# Reading an antibody interface, one change at a time

Target, an oxidoreductase from the fungal group leotiomyceta (possibly one domain of it): MSLPYQKVLLVGATSGIGAALADKLVENGTFVIAAGRRKENLDQFVAKHGNTKAAAAVVDILRLESIPEFAASIIKEHPDLDCVFLNAGV
Starting antibody, heavy chain variable domain (HC) and light chain variable domain (LC): VH: EVKLEESGGGLVQPGGSMKLSCVASGITLSDYDNSWVRQSPEKGLEWVAEISNAGADSATHYAASVKGRFTISRDDSKSSVYLQMNNLRPEDTGIYYCTTENYDYTLETYWGQGTSLTVSS VL: DIVLTQSPASLAVSLGQRATISCRASESEIENLFNFINWFQQRPGQPPKLLIYAGDILESGVPARFSGSGSGTDFSLNIHPMEEDDTAMYFCQQDYSLPFTFGGGTKLEIK

Structure prediction before any mutation:
């Protein structure tokens, strides 16, 4: 299987489908920045996979107007970011 | 209708043990972060322990004041969350609430009615 | 730990007037805690009931006379107009990081 992305930001990664996707991406060799509201759940994700394969960022995705500034801060910290996944909760 | 119902509180001497139970209906507990929150006149509302949702591997966390003495657990087959409390102290006295939270889309939160614990010599 | 300080401890407000309850947070690793501030109402003999989450989003079934505002480390719950049913204890809470912490509470009553 080819892995089209090397480093991704996954928003909505603290439970359910988003958490499962984050795990699968890391297992397939993608560096995942897991983002969501629950800090401890994100920290568990990083502890499980290690900080060479995963990172965490706390954000409240219910505040859509804050996402551009949040994404800019992630790009500054991770200039090699090549994909953003937004887990739609509808 | 979602319902959380706590039980197991009562009177216990310092140094004793007690196990609280919380039975949920209308939800699947492992989709939520599950917590115990206690309330006393002296300390107000105080978060005590959490077991995370299954997507976060059911990780456990404890307030510093109870770490090493209390154990939170979840049994999905019984739709229940438990708090095993050992080496109880007078300052553990209060009303213990079972709570659940899910933050994925909106804040979906539920609180039980509480069960009373008194630790007194 | 993030310490939340509520003021006033007790407040009496005439029917139809505005009640304002303040919540101030200690320093945290983020500068603006607003999106992580929740407000609870507690009537005697009942568990706390969520009124407002994420700073200013009303919980389902909560009337529009309740509102949340603030930024940084300073937050407010406003009740306008004050109604008889609003007599209760009110607590702010942060859910940014464990331990989740609560303010000390504000007793609100009719003047």
């Amino acid at each position: 299987m080819s892995l089209p992305y090397q480093k991704v930001l996954l928003v909505g990664a603290t439970s359910g489908i988003g958490a499962a996707l984050a795990d699968k991406l890391v297992e397939n060799g993608t560096f995942v920045i897991a983002a969501g509201r629950r800090k401890e759940n994100l920290d568990q994700f990083v502890a499980k996979h290690g900080n060479t394969k995963a990172a965490a960022a706390v954000v409240d995705i219910l505040r859509l107007e804050s996402i551009p500034e949040f994404a800019a801060s992630i790009i500054k910290e991770h200039p090699d970011l090549d994909c953003v996944f937004l887990n739609a909760g509808v | 209708e979602v319902k959380l119902e706590e039980s197991g509180g009562g009177l216990v001497q310092p140094g004793g043990s007690m196990k609280l139970s919380c039975v949920a209906s209308g939800i699947t507990l492992s989709d939520y972060d599950n917590s115990w929150v206690r309330q006393s006149p002296e300390k107000g509302l105080e978060w005590v322990a959490e077991i995370s949702n299954a997507g976060a591997d059911s990780a456990t966390h404890y307030a510093a004041s109870v770490k090493g003495r209390f154990t939170i657990s979840r049994d999905d087959s019984k739709s229940s969350v438990y708090l095993q409390m050992n080496n109880l102290r007078p300052e553990d006295t209060g009303i213990y609430y079972c709570t659940t939270e899910n933050y994925d889309y909106t804040l979906e939160t539920y609180w039980g009615q509480g069960t009373s614990l008194t630790v007194s010599s | 730990d993030i310490v939340l300080t509520q003021s006033p401890a007790s407040l009496a407000v005439s029917l139809g007037q505005r009640a304002t309850i303040s919540c101030r947070a200690s320093e945290s690793e983020i500068e603006n805690l607003f999106n992580f501030i929740n407000w609870f109402q507690q009537r005697p003999g009942q568990p706390p009931k969520l009124l407002i989450y994420a700073g200013d989003i009303l919980e389902s079934g909560v009337p529009a006379r309740f509102s949340g505002s603030g930024s940084g480390t300073d937050f407010s719950l406003n009740i306008h107009p004050m109604e008889e049913d609003d007599t209760a204890m009110y607590f702010c809470q942060q859910d940014y990081s464990l331990p989740f912490t609560f303010g000390g509470g504000t007793k609100l009553e009719i003047k």

Every structure and every outcome here is computed; no laboratory binding measurement backs any of them. Residues are numbered sequentially along each chain, not by an antibody numbering scheme.

The antibody sits on a strongly charged patch of the target. R37, R38 and R63 supply positive charge, joined by K48 on a helix that also carries E40, N41 and Q44. Nearby lie the small loop residues G12 to G16, the strand residue V58, and the loop residues D60 and L62. In the starting model, HC D33 and E50 form salt bridges with R38, HC D57 pairs with K48, and LC D56 and D95 pair with R63 and R37. Between these charges, LC F36, Y96 and L98 give the contact its greasier parts.

Each trial below makes one or more changes to the best design so far, called the parent. Try to guess each result before reading on.

## Trial 1

What happens if HC N102D, HC T106L and LC D95N are made together? N102 and T106, in CDR-H3, only graze S15 and L62, while D95, in CDR-L3, forms a salt bridge with R37.

The trio is predicted to be deleterious, so the parent stays. L106 now packs against L62, and HC D104 gains contacts with G12 and T14, but N95 keeps only a faint touch on R37. Losing a negative charge beside an arginine may outweigh the gains, though the trio cannot show which change is responsible.

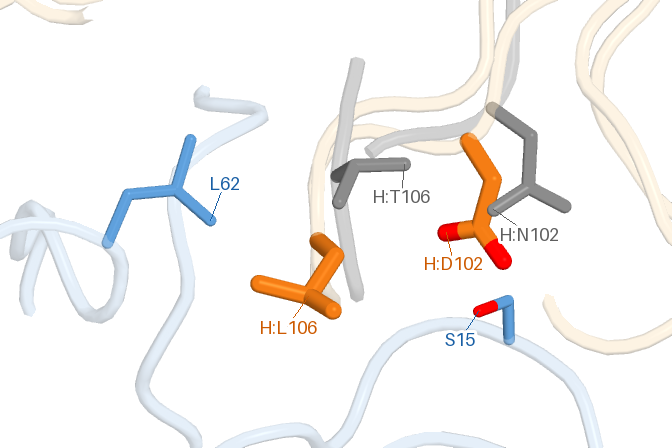
HC T106L and N102D near target residues S15 and L62, with old side chains in gray, new ones in orange and the target in blue. The close-ups each come from a single predicted structure, whose polar contacts are dashed; a bond that most other predictions lack is treated as absent in the text.

## Trial 2

Can HC Y105L, in CDR-H3, do the work of the tyrosine? Y105 rests against A88, a small residue in a target loop.

Computed binding stays about level: the change is predicted to be neutral, and the parent is kept. L105 still packs on A88, which suggests that this small nonpolar neighbor accepts either an aromatic or an aliphatic side chain.

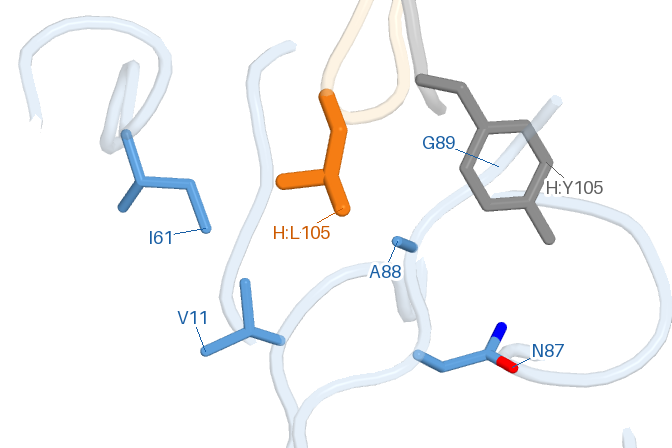
HC Y105L beside V11, I61, N87, A88 and G89, with the old binder laid onto the new pose.

## Trial 3

Does LC F36Y, which adds a hydroxyl to a ring in CDR-L1, alter the fit? F36 packs on R37 and V58.

It is predicted to be neutral, and the parent does not change. Y36 still packs on R37 but no longer on V58. Keeping an aromatic ring against the arginine is perhaps enough to hold the balance.

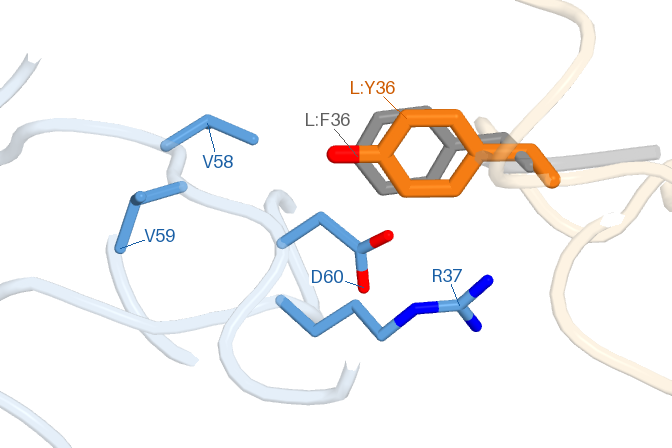
LC F36Y with R37, V58, V59 and D60.

## Trial 4

How much does side-chain length matter in HC D33E? D33, in CDR-H1, makes a salt bridge with R38 and a hydrogen bond to N41.

Very little, it seems: predicted affinity is about the same, and the parent remains in place. E33 makes both contacts again, as might be expected when the negative charge is kept.

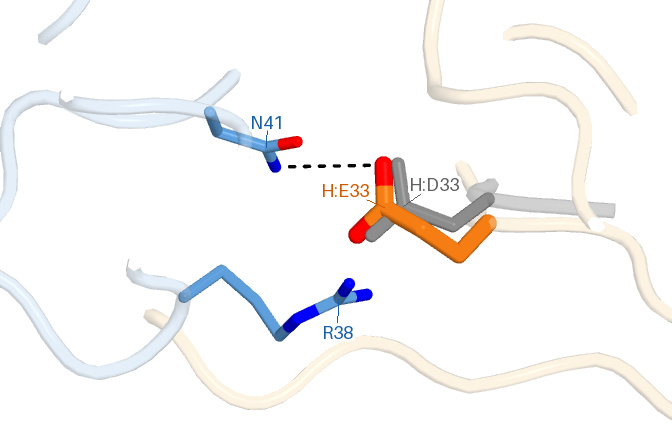
HC D33E with R38 and N41.

## Trial 5

Now take the charge away from the same heavy-chain position and the ring away from LC 36. What do HC D33Y and LC F36L do as a pair? The parent's D33 holds R38 and N41, and its F36 packs on R37 and V58.

Predicted affinity falls sharply, and the pair is dropped. The model gives no reliable placement for the altered interface, so there are no new contacts to compare. Loss of the acid facing R38 may contribute, but the two changes cannot be separated.

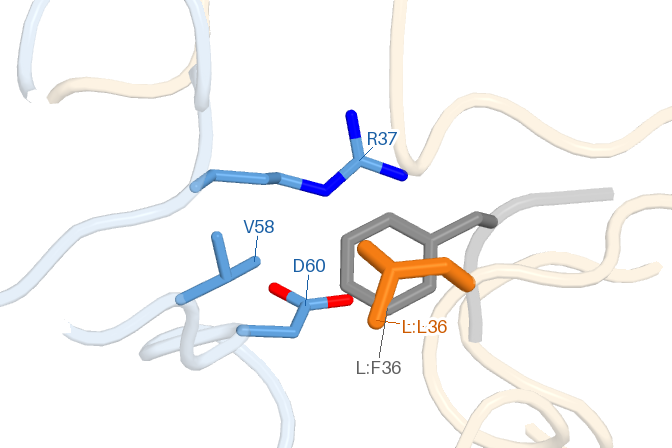
LC F36L near R37, V58 and D60.

## Trial 6

What if HC D33G removes the side chain at that position altogether, with nothing else changed? At stake are the R38 salt bridge and the N41 hydrogen bond.

The design is predicted to bind more weakly, and the parent stands. G33 has no lasting contact with the target. HC D104 gains contacts with G12 and T14, while HC H61 loses its packing on E40. The likely reason is the unpaired charge on R38, which the new contacts do not appear to offset.

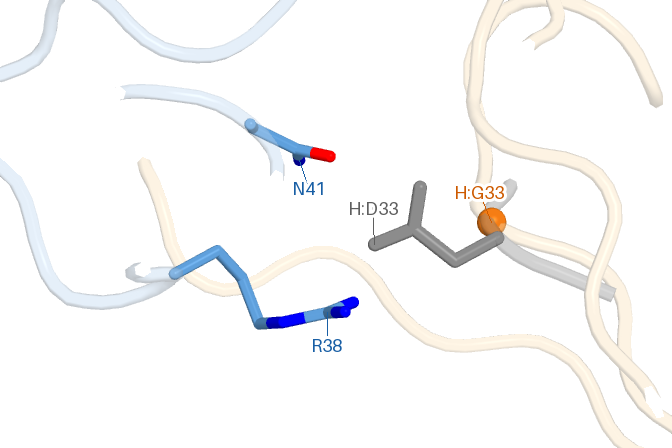
HC D33G with R38 and N41.

## Trial 7

Can the interface absorb HC Y105H, LC N35Y and LC L98K at once? Y105 packs on A88. N35, in CDR-L1, packs on D60 and hydrogen-bonds to R63, and its backbone bonds to R37. L98, in CDR-L3, packs on E40 and bonds to it through its backbone.

Computed binding goes down by a large margin, and the parent is retained. Again the interface is not placed with confidence, so the contacts cannot explain the drop, and no single change can be blamed.

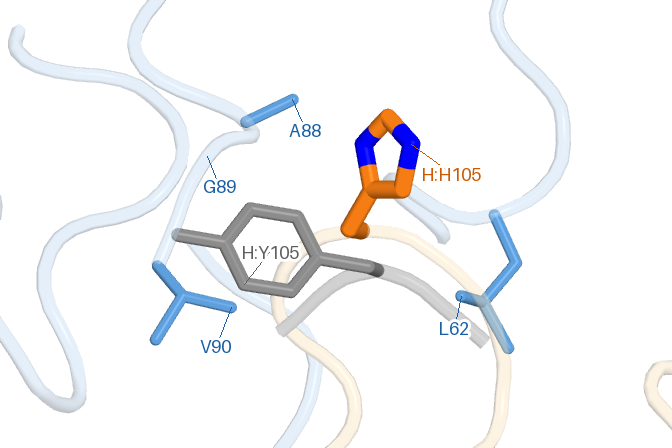
HC Y105H near L62, A88, G89 and V90.

## Trial 8

Is a shorter polar side chain enough in HC N53S? N53, in CDR-H2, hydrogen-bonds to the backbone of T14 and packs on S15.

The change is predicted to be deleterious, so the parent goes on unchanged. S53 is left with only slight contact to T14 and S15, even as HC Y105 picks up a hydrogen bond to the backbone of G89. Serine is probably too small to replace what asparagine does here.

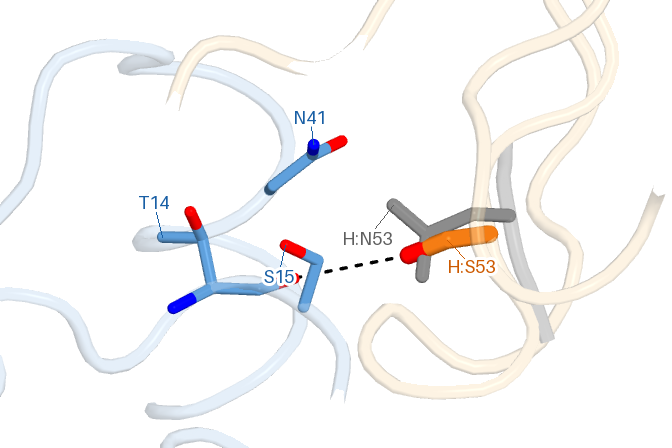
HC N53S with T14, S15 and N41.

## Trial 9

What do LC S97Q and LC L98H do to the tip of CDR-L3? S97 makes only passing contact with K39 and E40, while L98 packs on E40 and bonds to it through its backbone.

Predicted affinity is lower, and the parent holds. Yet H98 keeps both E40 contacts and adds a hydrogen bond to R38, while Q97 touches no more than S97 did. Elsewhere, HC D33 loses its hydrogen bond to N41, which may be part of the cost.

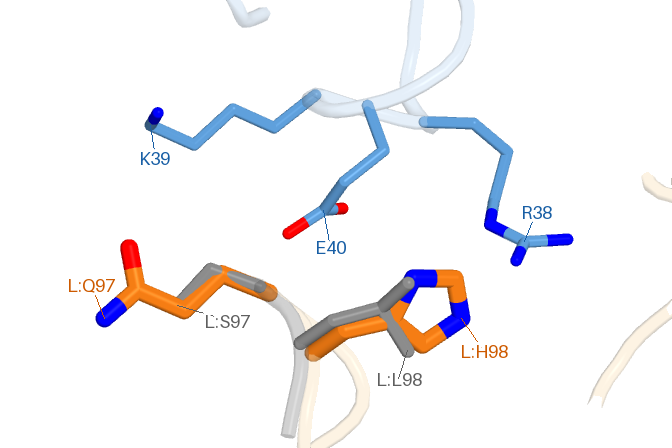
LC L98H and S97Q with R38, K39 and E40.

## Trial 10

How does the design respond to HC Y103Q with LC G55F? Y103, in CDR-H3, packs on R37 and R38. G55, in CDR-L2, has no lasting contact with the target.

The pair is predicted to be beneficial and becomes the new parent. Q103 still packs on both arginines and adds a hydrogen bond to R37, while F55 packs on R63. Both changes add contact with arginines, a plausible source of the gain, but their shares are unknown.

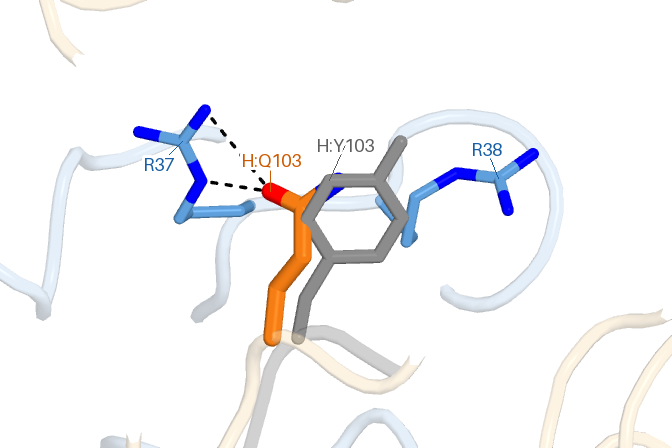
HC Y103Q with R37 and R38.

## Trial 11

Would HC D33S with LC A54M suit this new parent? D33 still holds R38 and N41, and A54, in CDR-L2, bonds to R63 through its backbone.

The design is predicted to bind far more weakly, and both changes are discarded. No trustworthy pose emerges. Serine is polar but uncharged, so the lost pairing with R38 may matter; the part played by M54 remains unclear.

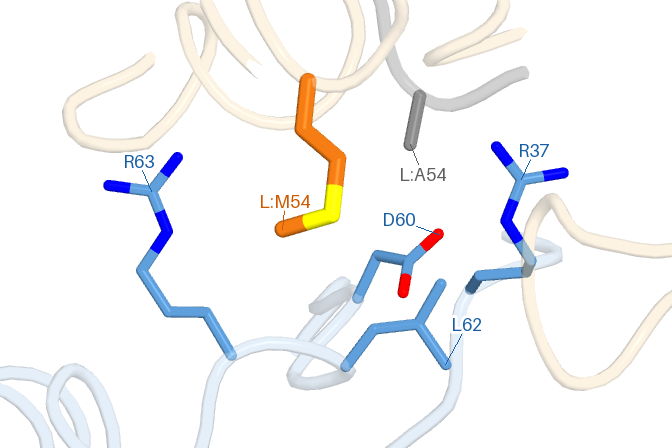
LC A54M near R37, D60, L62 and R63.

## Trial 12

What does a larger ring do in LC F36W? In the current parent, F36 packs on R37, V58 and D60.

Predicted affinity rises, and W36 is carried forward in the new parent. It keeps those three contacts, also packs on V59, and hydrogen-bonds to the backbone of R37. LC N35 gains a hydrogen bond to D60 as well. The broader aromatic surface is a likely reason.

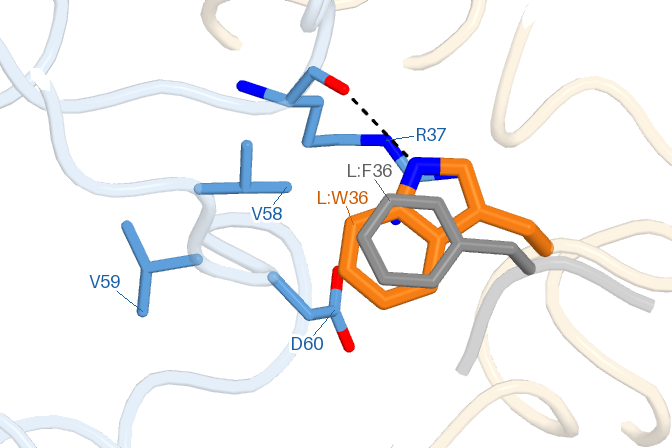
LC F36W with R37, V58, V59 and D60.

## Trial 13

Can HC D57W and LC N35D improve on that? D57, in CDR-H2, pairs with K48 and hydrogen-bonds to Q44, though it lies near the like-charged D23. N35 contacts R37, D60 and R63.

Computed binding goes down, and the parent survives. W57 packs on D23, Q44, F45 and K48 but gives up the salt bridge. D35 gains one with R63, yet brings a negative charge close to D60. Either charge effect could explain the loss.

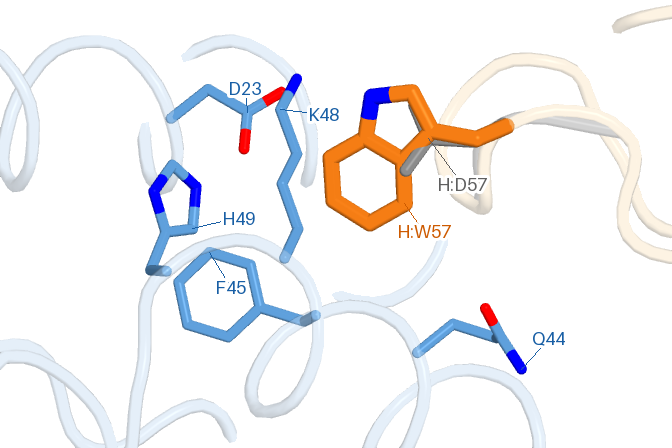
HC D57W with D23, Q44, F45, K48 and H49.

## Trial 14

Leucine and isoleucine are the same size and equally greasy, so does LC L98I matter? L98 packs on E40 and bonds to it through its backbone.

It does: the change is predicted to be deleterious, and L98 remains in the parent. I98 repeats both contacts, and HC Y105 even packs on I61. The listed contacts do not explain the loss.

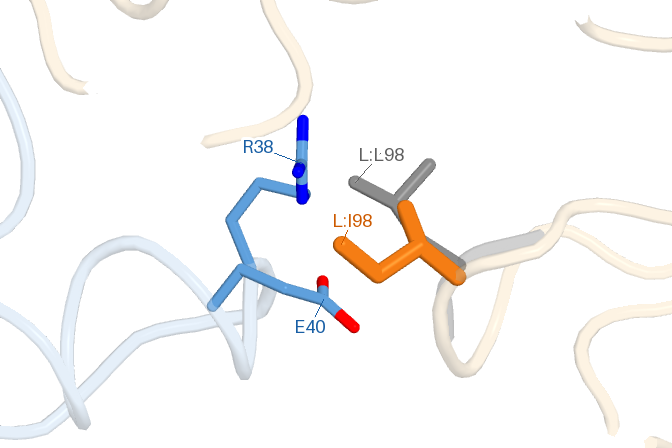
LC L98I with R38 and E40.

## Trial 15

Glutamate replaced aspartate without penalty at HC 33. Does HC D57E go the same way? D57 pairs with K48, packs on K48 and Q44, and hydrogen-bonds to Q44.

Here predicted affinity falls steeply, and the parent keeps its aspartate. E57 preserves the salt bridge and the packing, and still sits near D23, but the hydrogen bond to Q44 is gone. That loss may contribute, though it seems small for so large a drop.

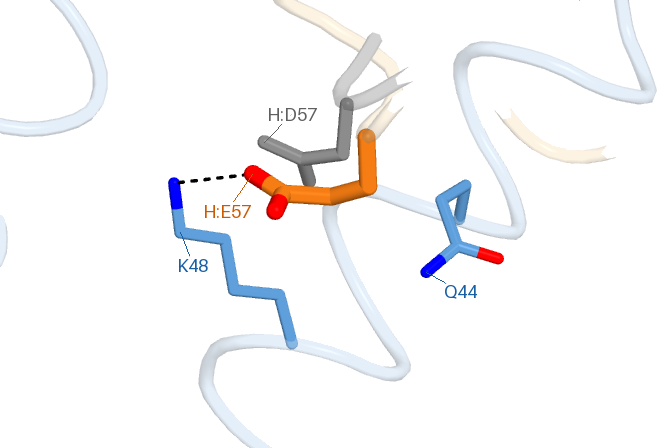
HC D57E with Q44 and K48.

## Trial 16

What follows from HC A59V, LC N35H and LC I57L together? A59, in CDR-H2, only brushes Q44. N35 contacts R37, D60 and R63, and I57, in CDR-L2, packs on R63.

The trio is predicted to bind more tightly and becomes the parent. V59 now packs on Q44, and L57 still packs on R63. H35 keeps its backbone bond to R37 and its hydrogen bond to D60, and packs on R63 instead of hydrogen-bonding to it. Fuller side chains may improve the packing, but the credit cannot be divided.

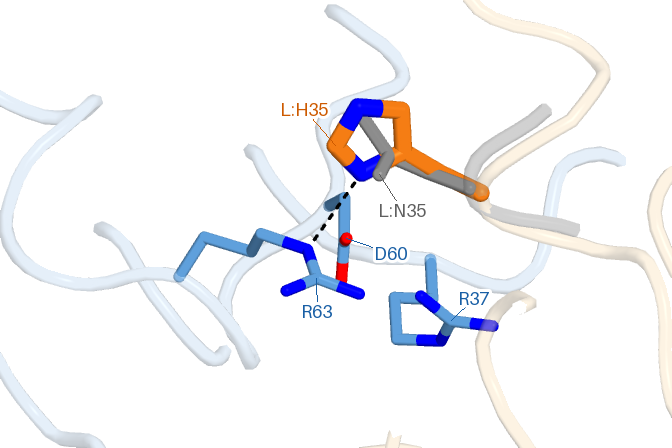
LC N35H with R37, D60 and R63.

## What this target wants from a binder

The best design overall is the parent left after trial 16. It carries HC A59V and Y103Q with LC N35H, F36W, G55F and I57L, and its predicted gain over the start is large.

Final design, HC and LC: VH: EVKLEESGGGLVQPGGSMKLSCVASGITLSDYDNSWVRQSPEKGLEWVAEISNAGADSVTHYAASVKGRFTISRDDSKSSVYLQMNNLRPEDTGIYYCTTENQDYTLETYWGQGTSLTVSS VL: DIVLTQSPASLAVSLGQRATISCRASESEIENLFHWINWFQQRPGQPPKLLIYAFDLLESGVPARFSGSGSGTDFSLNIHPMEEDDTAMYFCQQDYSLPFTFGGGTKLEIK

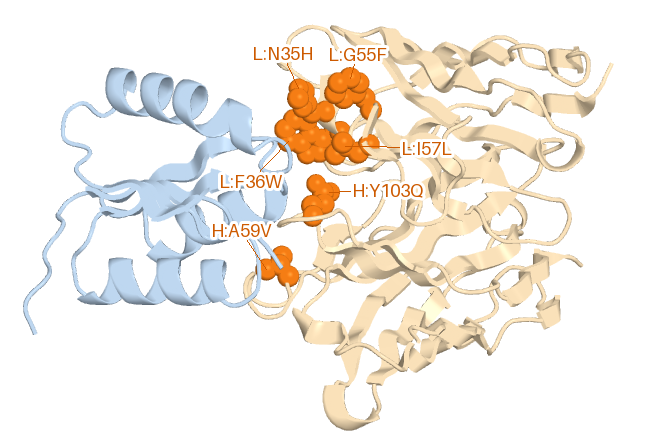
The whole final complex, with the target in pale blue, the binder in pale orange and the side chains that differ from the start as orange spheres.

The predictions favor negative charge facing the target's basic residues, placed with care. HC 33 wants an acid for R38: aspartate and glutamate score alike, glycine alone loses, and tyrosine and serine appear only in failing pairs. HC 57, facing K48 and Q44, is stricter and favors aspartate over even glutamate. HC E50 and LC D56 also pair with arginines, but neither is tested.

LC 36 favors an aromatic side chain against R37 and V58. Tryptophan does best, tyrosine matches phenylalanine, and leucine appears only in a failing pair. LC 98 favors leucine: isoleucine loses alone, while histidine and lysine lose in company. HC 53 favors asparagine over serine beside T14 and S15. HC 105 is more forgiving, since leucine equals tyrosine there.

Other preferences are less certain. Glutamine at HC 103 and phenylalanine at LC 55 succeed as a pair, and valine at HC 59, histidine at LC 35 and leucine at LC 57 succeed as a trio. At LC 35, aspartate and tyrosine occur only in losing combinations.

What the predictions advise against is giving up the acid at HC 33, altering HC D57, or trusting new contacts as proof of improvement: several losing designs gain some.